A tyrosine on one of the target's helices marked the edge of a site that spanned nonpolar helical surface, several charged side chains and the N-terminal strand. The target was a bacterial mRNA interferase toxin of the RelE/StbE family, from a type II toxin-antitoxin system, and the binder was a nanobody (VHH).

Target sequence: MYKVVTSSRFKKDYKLCQKRRLPIEQLDQVIVRLARGENLEEKFKNHTLTGKYKGYEECHIQPDCLFVYEYRKDELFLYRTGTHSDLFN

Starting nanobody: EVQLVESGGRLVRTGGSLRLSCAASGRTSILKAIGWFRQAPGKEREVVAAIILSQNFPWHADFVKGRFTISRDNAKNTVYLQMNSLKPEDTAVYYCAASKNIFIEADYMDYWGQGTQVTVSS

Backbone model:
């Protein structure tokens, strides 16, 4: 089991997602599954990022609802969440 | 709306045990996480233990592992903190807190109880 740790930027991102009615329940469920060490299905298109998020993983909850995370020793670190535009523009 | 009421805090000797209770009432169906924080005089409030309710997923801070255990009543709306092998540095006001999301850090908490004093004498 991994401890879920969030960045200050993730906290703001998450609140914005709630206001925009993005699929928070699905996001929460995927986060808990990752914290348990479970593998995700192919539809989540999990992959390693390059550029400014180099070393982080990207997971797609929906085509334009994603989050950026990494596993650390004993931790699941959540860095960003939102739409592709929110994260890469 | 949501109300959290702590109980069980008292004076105990080093090495003793206590069980704290947190009764939740009101619109409790909106809660996703509930836990215990503590604040000693002159220190910042810190998370002690918490549960993600939908998964019954408990978490404990490293400084209390092996000594404290968070649990939930199956009838729900009550969360406990079993505190064993108490030390003077455990002296603090203990707060129950709950959030409408799965995160257990203090700034995510939407509701706070008034606190219950735990004092551990040498």
């Amino acid at each position: 089991m991994y401890k879920v740790v969030t960045s200050s930027r993730f906290k703001k991102d998450y609140k914005l997602c709630q206001k925009r009615r993005l699929p928070i329940e699905q996001l929460d469920q995927v986060i808990v599954r990752l914290a348990r060490g479970e593998n995700l299905e192919e539809k989540f298109k999990n992959h390693t990022l390059t550029g400014k998020y180099k070393g982080y993983e990207e997971c797609h909850i929906q085509p334009d609802c994603l989050f950026v995370y990494e596993y650390r020793k004993d931790e699941l670190f959540l860095y960003r969440t939102g739409t592709h535009s929110d994260l890469f523009n | 709306e949501v109300q959290l009421v702590e109980s069980g805090g008292r004076l105990v000797r080093t090495g003793g045990s206590l069980r704290l209770s947190c009764a939740a009432s009101g619109r409790t169906s909106i809660l996703k996480a509930i836990g215990w924080f503590r604040q000693a005089p002159g220190k910042e409030r810190e998370v002690v233990a918490a549960i993600i309710l939908s998964q019954n997923f408990p978490w404990h801070a490293d400084f209390v592992k092996g000594r404290f255990t968070i649990s939930r009543d199956n009838a729900k709306n009550t969360v406990y903190l079993q505190m064993n092998s108490l030390k003077p540095e455990d002296t603090a006001v203990y707060y129950c807190a709950a959030s409408k999301n799965i995160f257990i850090e203090a700034d995510y908490m939407d509701y706070w109880g008034q606190g219950t004093q735990v004092t551990v004498s040498s």

All structures and effects on binding were computed rather than measured, each outcome reflecting how a structure prediction model rated the interface. Residues were numbered sequentially along each chain, not by an antibody scheme. Every swap was made in the nanobody, and each mutant was compared with the reference, the best design up to that point.

E105N+D107E altered two acidic residues of CDR3: Glu105, which hydrogen-bonded to target Thr6, and Asp107, which formed a salt bridge with target Lys11. The mutant was predicted to impair binding. Asn105 only grazed target Lys3 and Val4, and Glu107 hardly met Lys11. Both polar links probably depended on side-chain length, although their separate costs were unresolved.

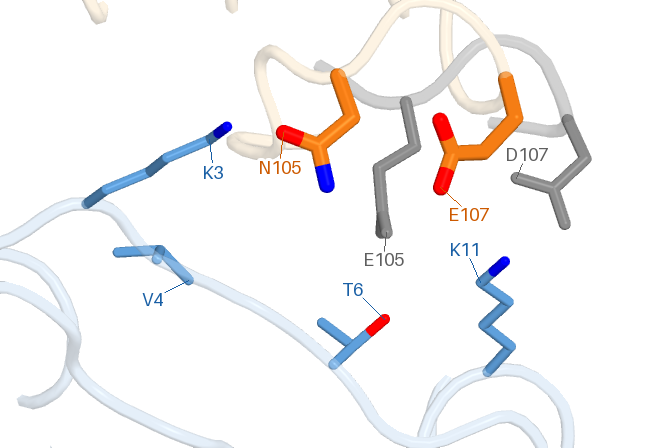
E105N+D107E, with old side chains in gray, new ones in orange, and target Lys3, Val4, Thr6 and Lys11 in blue. In every panel, a dashed line is a polar contact in that particular model; the text counts only contacts that most of the models share.

F57E replaced a CDR2 phenylalanine that rested against target Met1. The predicted effect was neutral. Glutamate still lay against Met1, suggesting that this contact did not require a ring, and the reference was retained.

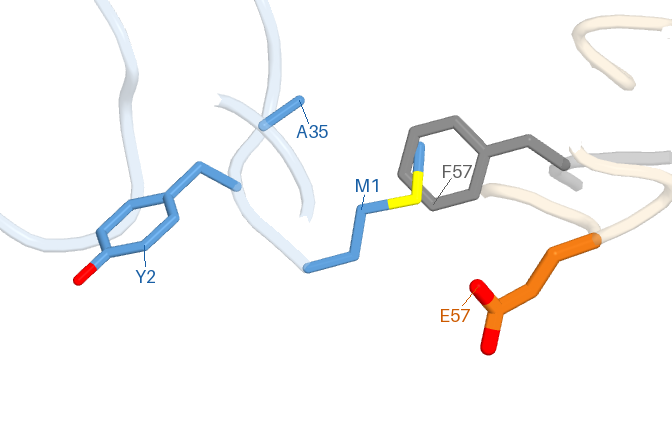
F57E beside target Met1, Tyr2 and Ala35.

In CDR1, K32H exchanged a lysine that formed a salt bridge with target Asp28. This mutant came out behind in the prediction. His32 could not be placed reliably; being shorter and mostly uncharged, it was probably a poor partner for the aspartate.

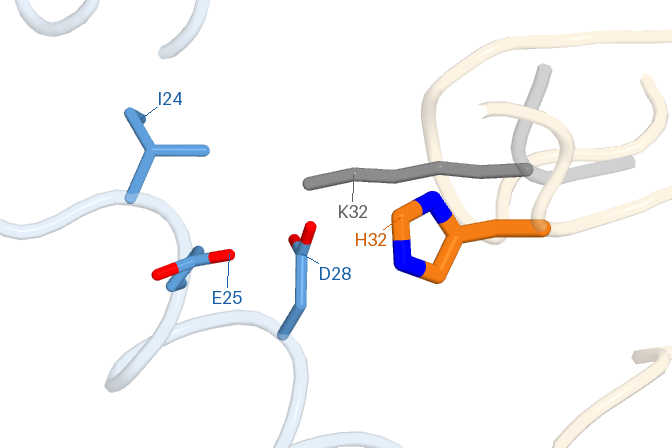
K32H near target Ile24, Glu25 and Asp28.

F103H changed the CDR3 ring seated among target Val4, Thr6, Phe10, Tyr14, Ile31 and Leu78. It was computed to be unfavorable. His103 hydrogen-bonded to Thr6 and touched target Lys11, but gave up the nonpolar contacts. Elsewhere in the binder, Ile102 traded target Asp28 for Leu78, Ile104 reached target Lys3, and Glu105 and Tyr108 lost their hydrogen bonds to Thr6. A polar ring apparently suited this hydrophobic pocket poorly and unsettled the loop.

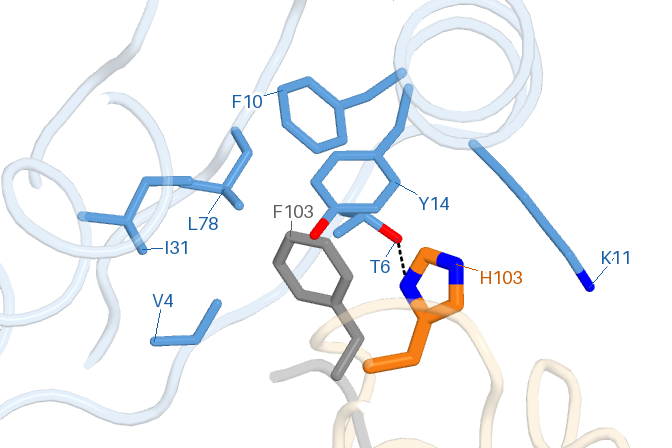
F103H among target Val4, Thr6, Phe10, Lys11, Tyr14, Ile31 and Leu78.

N101T replaced the CDR3 asparagine lying against target Tyr14, the tyrosine at the edge of the site. The swap was predicted to improve binding and entered the reference. Thr101 touched the same residue, so no new partner explained the gain. Its branched, less polar side chain may have fitted the ring better or steadied the loop.

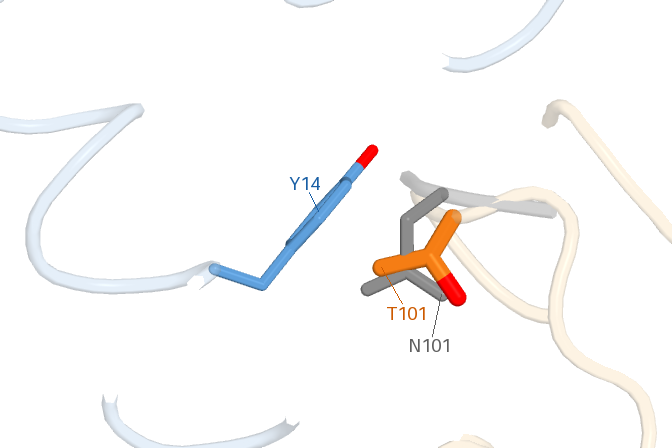
N101T beside target Tyr14.

S29F altered a CDR1 serine that had no persistent contact with the target. Predicted binding was essentially unchanged. Phenylalanine found no partner either and was not kept.

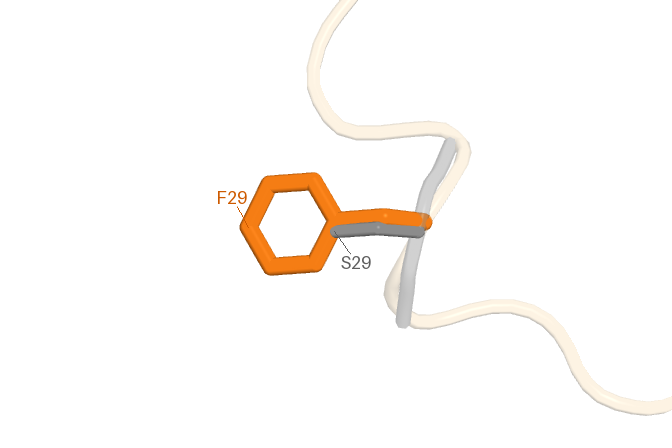
S29F, with no target residue near enough to be drawn.

E105R reversed the charge of a CDR3 residue that, in the current reference, touched target Val5 and hydrogen-bonded to both the backbone and side chain of Thr6. The predicted effect was strongly negative. Arg105 kept only the bond to the Thr6 side chain. Binder Lys100 gained a backbone hydrogen bond to target Gln18, but binder Trp59 left target Lys3, and binder Asp62 moved away from target Asp74. Arginine probably could not replace a carboxylate as a hydrogen-bond acceptor along the strand.

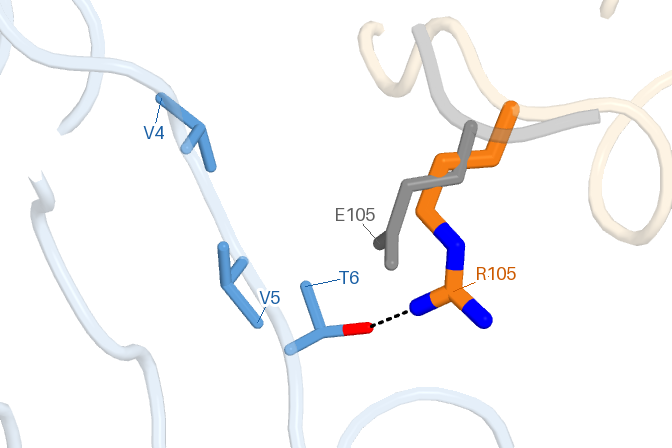
E105R alongside target Val4, Val5 and Thr6.

F57V+W59E exchanged two CDR2 aromatics: Phe57, which now lay against target Met1, Val32, Ala35 and Arg36, and Trp59, which leaned on target Lys3. The pair was inferior by the score. Neither new residue held a contact, binder Glu105 lost its bond to the target Thr6 backbone, and binder Asp62 again drew away from target Asp74. Lost packing was the likely cause, though it could not be assigned to either swap alone.

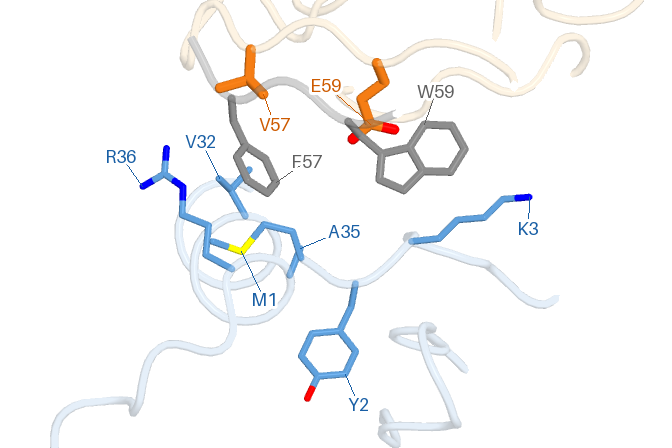
F57V+W59E near target Met1, Lys3, Val32, Ala35 and Arg36.

I102H+Y108W involved two CDR3 residues. Ile102 had contacted target Asp28 and Ile31, while Tyr108 had rested on target Thr6 and Lys11 and hydrogen-bonded to the former. The mutant came out far behind in the prediction. Trp108 preserved those interactions and added target Tyr14, whereas His102 hydrogen-bonded to Asp28 but lost Ile31. This pointed to the loss of nonpolar packing at position 102, without excluding a cost from the bulkier tryptophan.

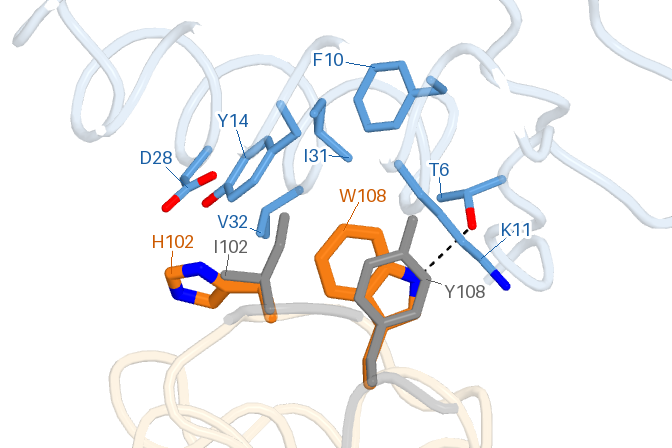
I102H+Y108W with target Thr6, Lys11, Tyr14, Asp28 and Ile31.

F103H recurred on the reference carrying Thr101, where Phe103 occupied the same pocket between the target's strands and helices. Here it was computed to be highly unfavorable. The histidine had no well-defined placement, again consistent with a pocket that preferred a nonpolar ring.

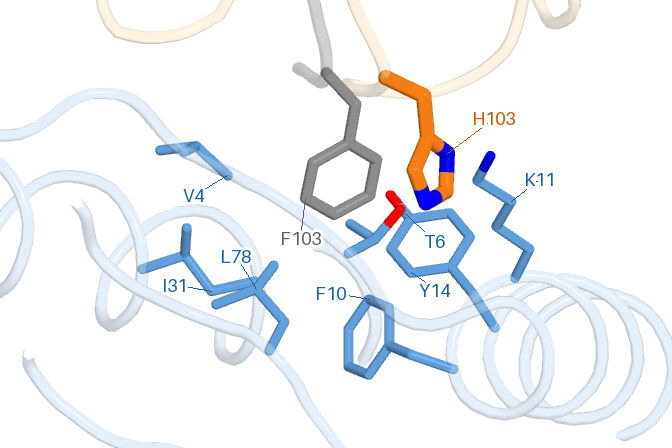
F103H in the Thr101 background, with target Val4, Phe10, Tyr14, Ile31 and Leu78.

I102K put lysine in place of the CDR3 isoleucine that touched target Asp28 and Ile31. It was predicted to impair binding severely. Despite the nearby aspartate, the model could not position Lys102 with any certainty. As with histidine at this position, a polar group seemed a poor substitute for hydrocarbon against Ile31.

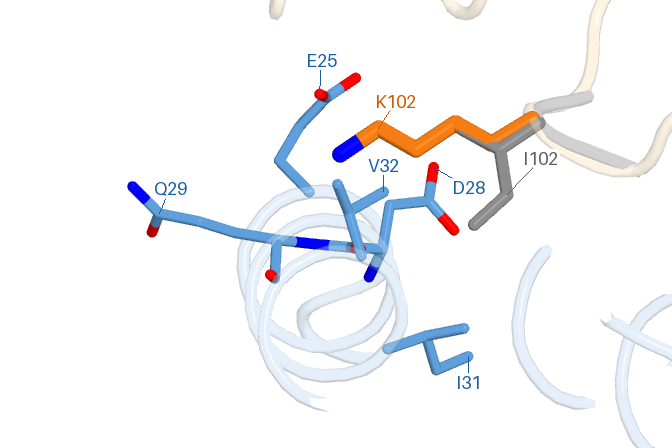
I102K laid onto the earlier design's pose, near target Glu25, Asp28 and Ile31.

W59K+T101V changed the CDR2 tryptophan on target Lys3 and the CDR3 threonine on target Tyr14. By the score, this mutant was markedly inferior. Val101 stayed against Tyr14, but Lys59 merely brushed target Tyr2, Lys3 and Val4. Binder Glu105 lost its hydrogen bonds to target Thr6, and binder Asp62 parted from target Asp74. Replacing a broad ring with a positive charge beside Lys3 plausibly loosened the strand contacts, although neither swap was tested alone.

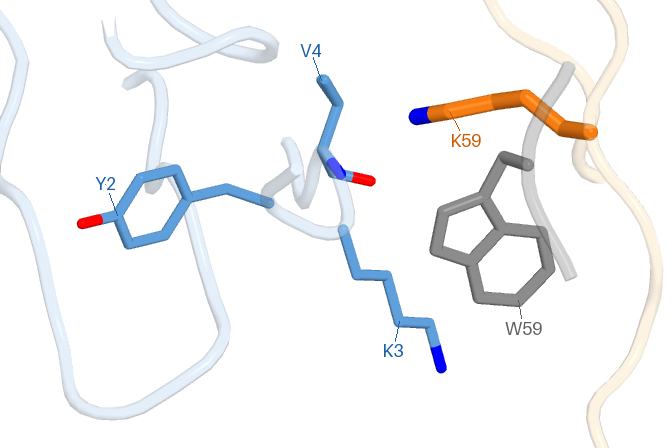
W59K beside target Tyr2, Lys3 and Val4.

S54K+A106E introduced charges in CDR2 and CDR3, at positions that had made no lasting contact with the target. The predicted effect was positive, and both swaps were carried forward. Lys54 formed a salt bridge with target Glu25, while Glu106 remained without a partner. The new charge pair on the acidic helix was the likelier contributor, but it was not isolated.

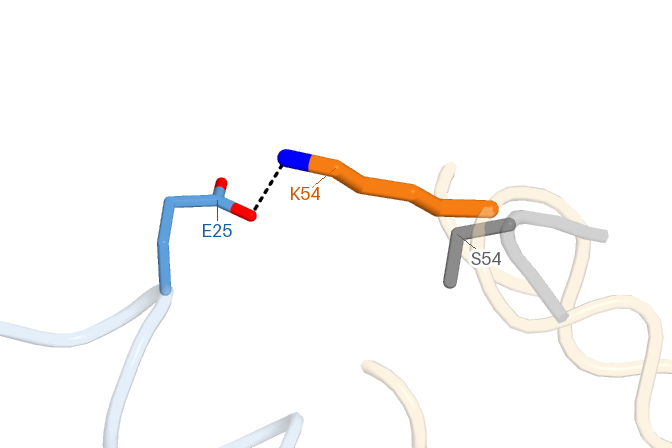
S54K with target Glu25.

F57Y+Y108F added a hydroxyl to the CDR2 ring on target Met1, Val32, Ala35 and Arg36, and removed one from the CDR3 ring on target Thr6 and Lys11. The mutant came out level in the prediction and was not adopted. Both rings kept their packing. Tyr57 added hydrogen bonds to the backbone of target Tyr2 and Ala35, and the backbone of binder Asn56 bonded to Arg36. Phe108, however, lacked the hydrogen bond to Thr6, and binder Asp107 lost its backbone bond to Lys11. These changes may have cancelled, or each may have mattered little.

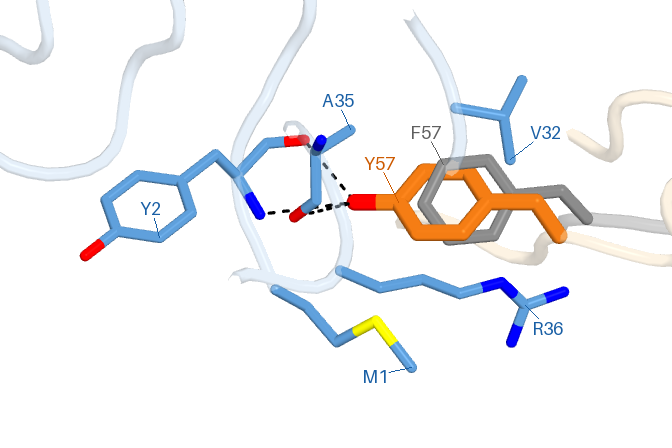
F57Y from the double mutant, with target Met1, Tyr2, Val32, Ala35 and Arg36.

I104Y replaced a CDR3 isoleucine that had no stable hold on the target. It was computed to be favorable and joined the reference. Tyr104 lay against target Lys3 and Val4 and hydrogen-bonded to the Val4 backbone. The longer aromatic side chain probably spanned a gap to the strand, supplying both packing and a polar link.

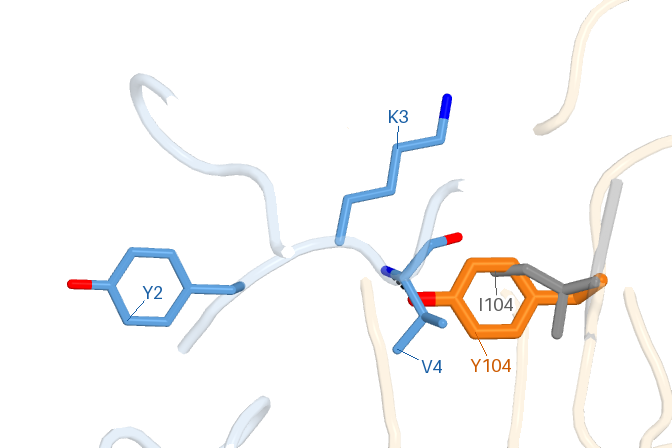
I104Y alongside target Tyr2, Lys3 and Val4.

E105Y placed tyrosine at the next CDR3 position, where glutamate touched target Val5 and hydrogen-bonded to Thr6. The predicted effect was negative. Tyr105 contacted target Lys3, Val4 and Val5 and bonded to the Val4 backbone, but the Thr6 bonds disappeared. Binder Tyr104 also lost its packing on Lys3 and Val4, and binder Asp62 shifted away from target Asp74. The adjacent tyrosines appeared to compete for the same stretch of strand.

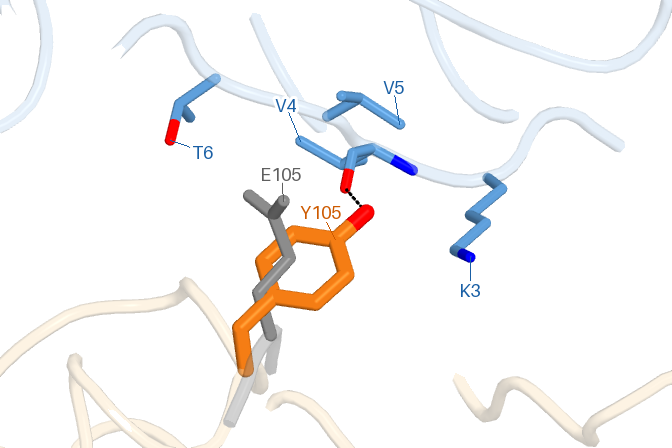
E105Y alongside target Lys3, Val4, Val5 and Thr6.

K32H was repeated on a reference in which this CDR1 lysine formed salt bridges with target Glu25 and Asp28. No appreciable change in binding was predicted, and lysine was retained. His32 made no sustained contact. Since the same swap had been unfavorable in the starting design, the intervening changes, perhaps binder Lys54 on the same acidic patch, may have made Lys32 less necessary.

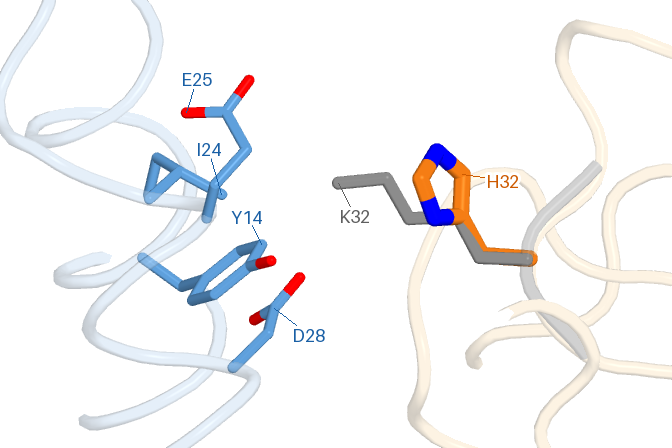
K32H in the Lys54 background, near target Tyr14, Ile24, Glu25 and Asp28.

F57Y was then made alone, at the CDR2 ring contacting target Met1, Val32, Ala35 and Arg36. It was equivalent by the score and was not kept. Tyr57 preserved the packing and again bonded to the backbone of target Tyr2 and Ala35. Those bonds may only have replaced ones that the same groups would otherwise make with water.

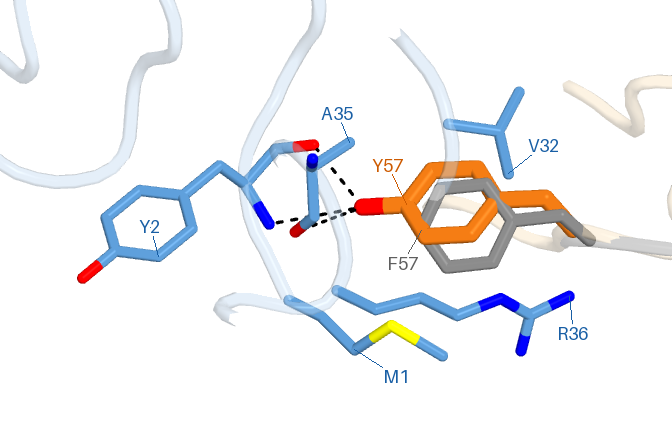
F57Y alone, with target Met1, Tyr2, Val32, Ala35 and Arg36.

K54E+Y104E substituted glutamate for the CDR2 lysine paired with target Glu25 and for the CDR3 tyrosine on target Lys3 and Val4. In the prediction it came out behind. Neither glutamate engaged the target. Repulsion from Glu25 and the loss of aromatic packing on the strand were both plausible causes, and their shares could not be separated.

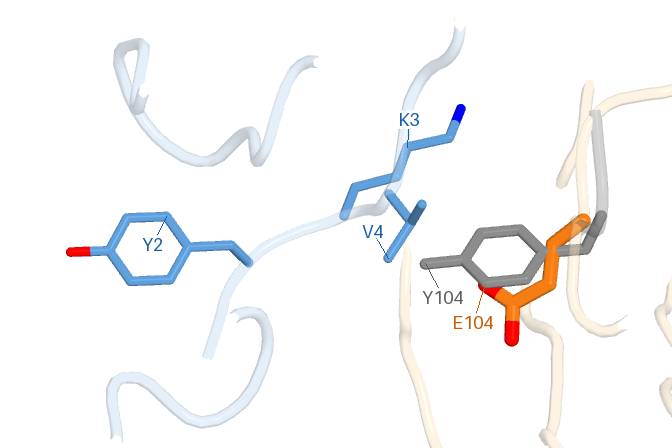
Y104E near target Tyr2, Lys3 and Val4.

The best design overall carried S54K+N101T+I104Y+A106E. It came out far ahead of the starting nanobody in the prediction, and its interface was modelled with confidence.

Final nanobody: EVQLVESGGRLVRTGGSLRLSCAASGRTSILKAIGWFRQAPGKEREVVAAIILKQNFPWHADFVKGRFTISRDNAKNTVYLQMNSLKPEDTAVYYCAASKTIFYEEDYMDYWGQGTQVTVSS

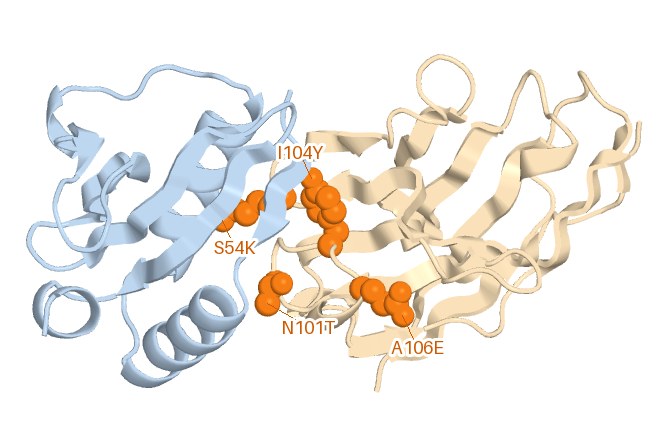
The final complex, with the target in pale blue, the binder in pale orange and side chains that differ from the start as orange spheres.

Taken together, the predictions favored a nonpolar center in CDR3, with Phe103 in the pocket between the target's strands and helices and Ile102 against target Ile31. Beside these, threonine was preferred to asparagine at position 101, on target Tyr14. Along the target's N-terminal strand, the favored arrangement placed binder Trp59 and Tyr104 on Lys3, with binder Glu105 hydrogen-bonded to Thr6. The best design also kept Asp107 and an aromatic ring at 108 against target Lys11, although those positions were changed only alongside other swaps. Opposite target Glu25 and Asp28, the predictions favored positive charge from binder Lys32 and Lys54, with Lys32 replaceable by histidine in the later background.

The changes to avoid, according to the predictions, were polar or charged residues at binder positions 102 and 103, replacement of Glu105, and combinations that removed Trp59 or made both 54 and 104 acidic. Position 57 tolerated glutamate or tyrosine and position 29 tolerated phenylalanine, but neither extra hydrogen bonds at the former nor extra bulk at the latter improved predicted binding.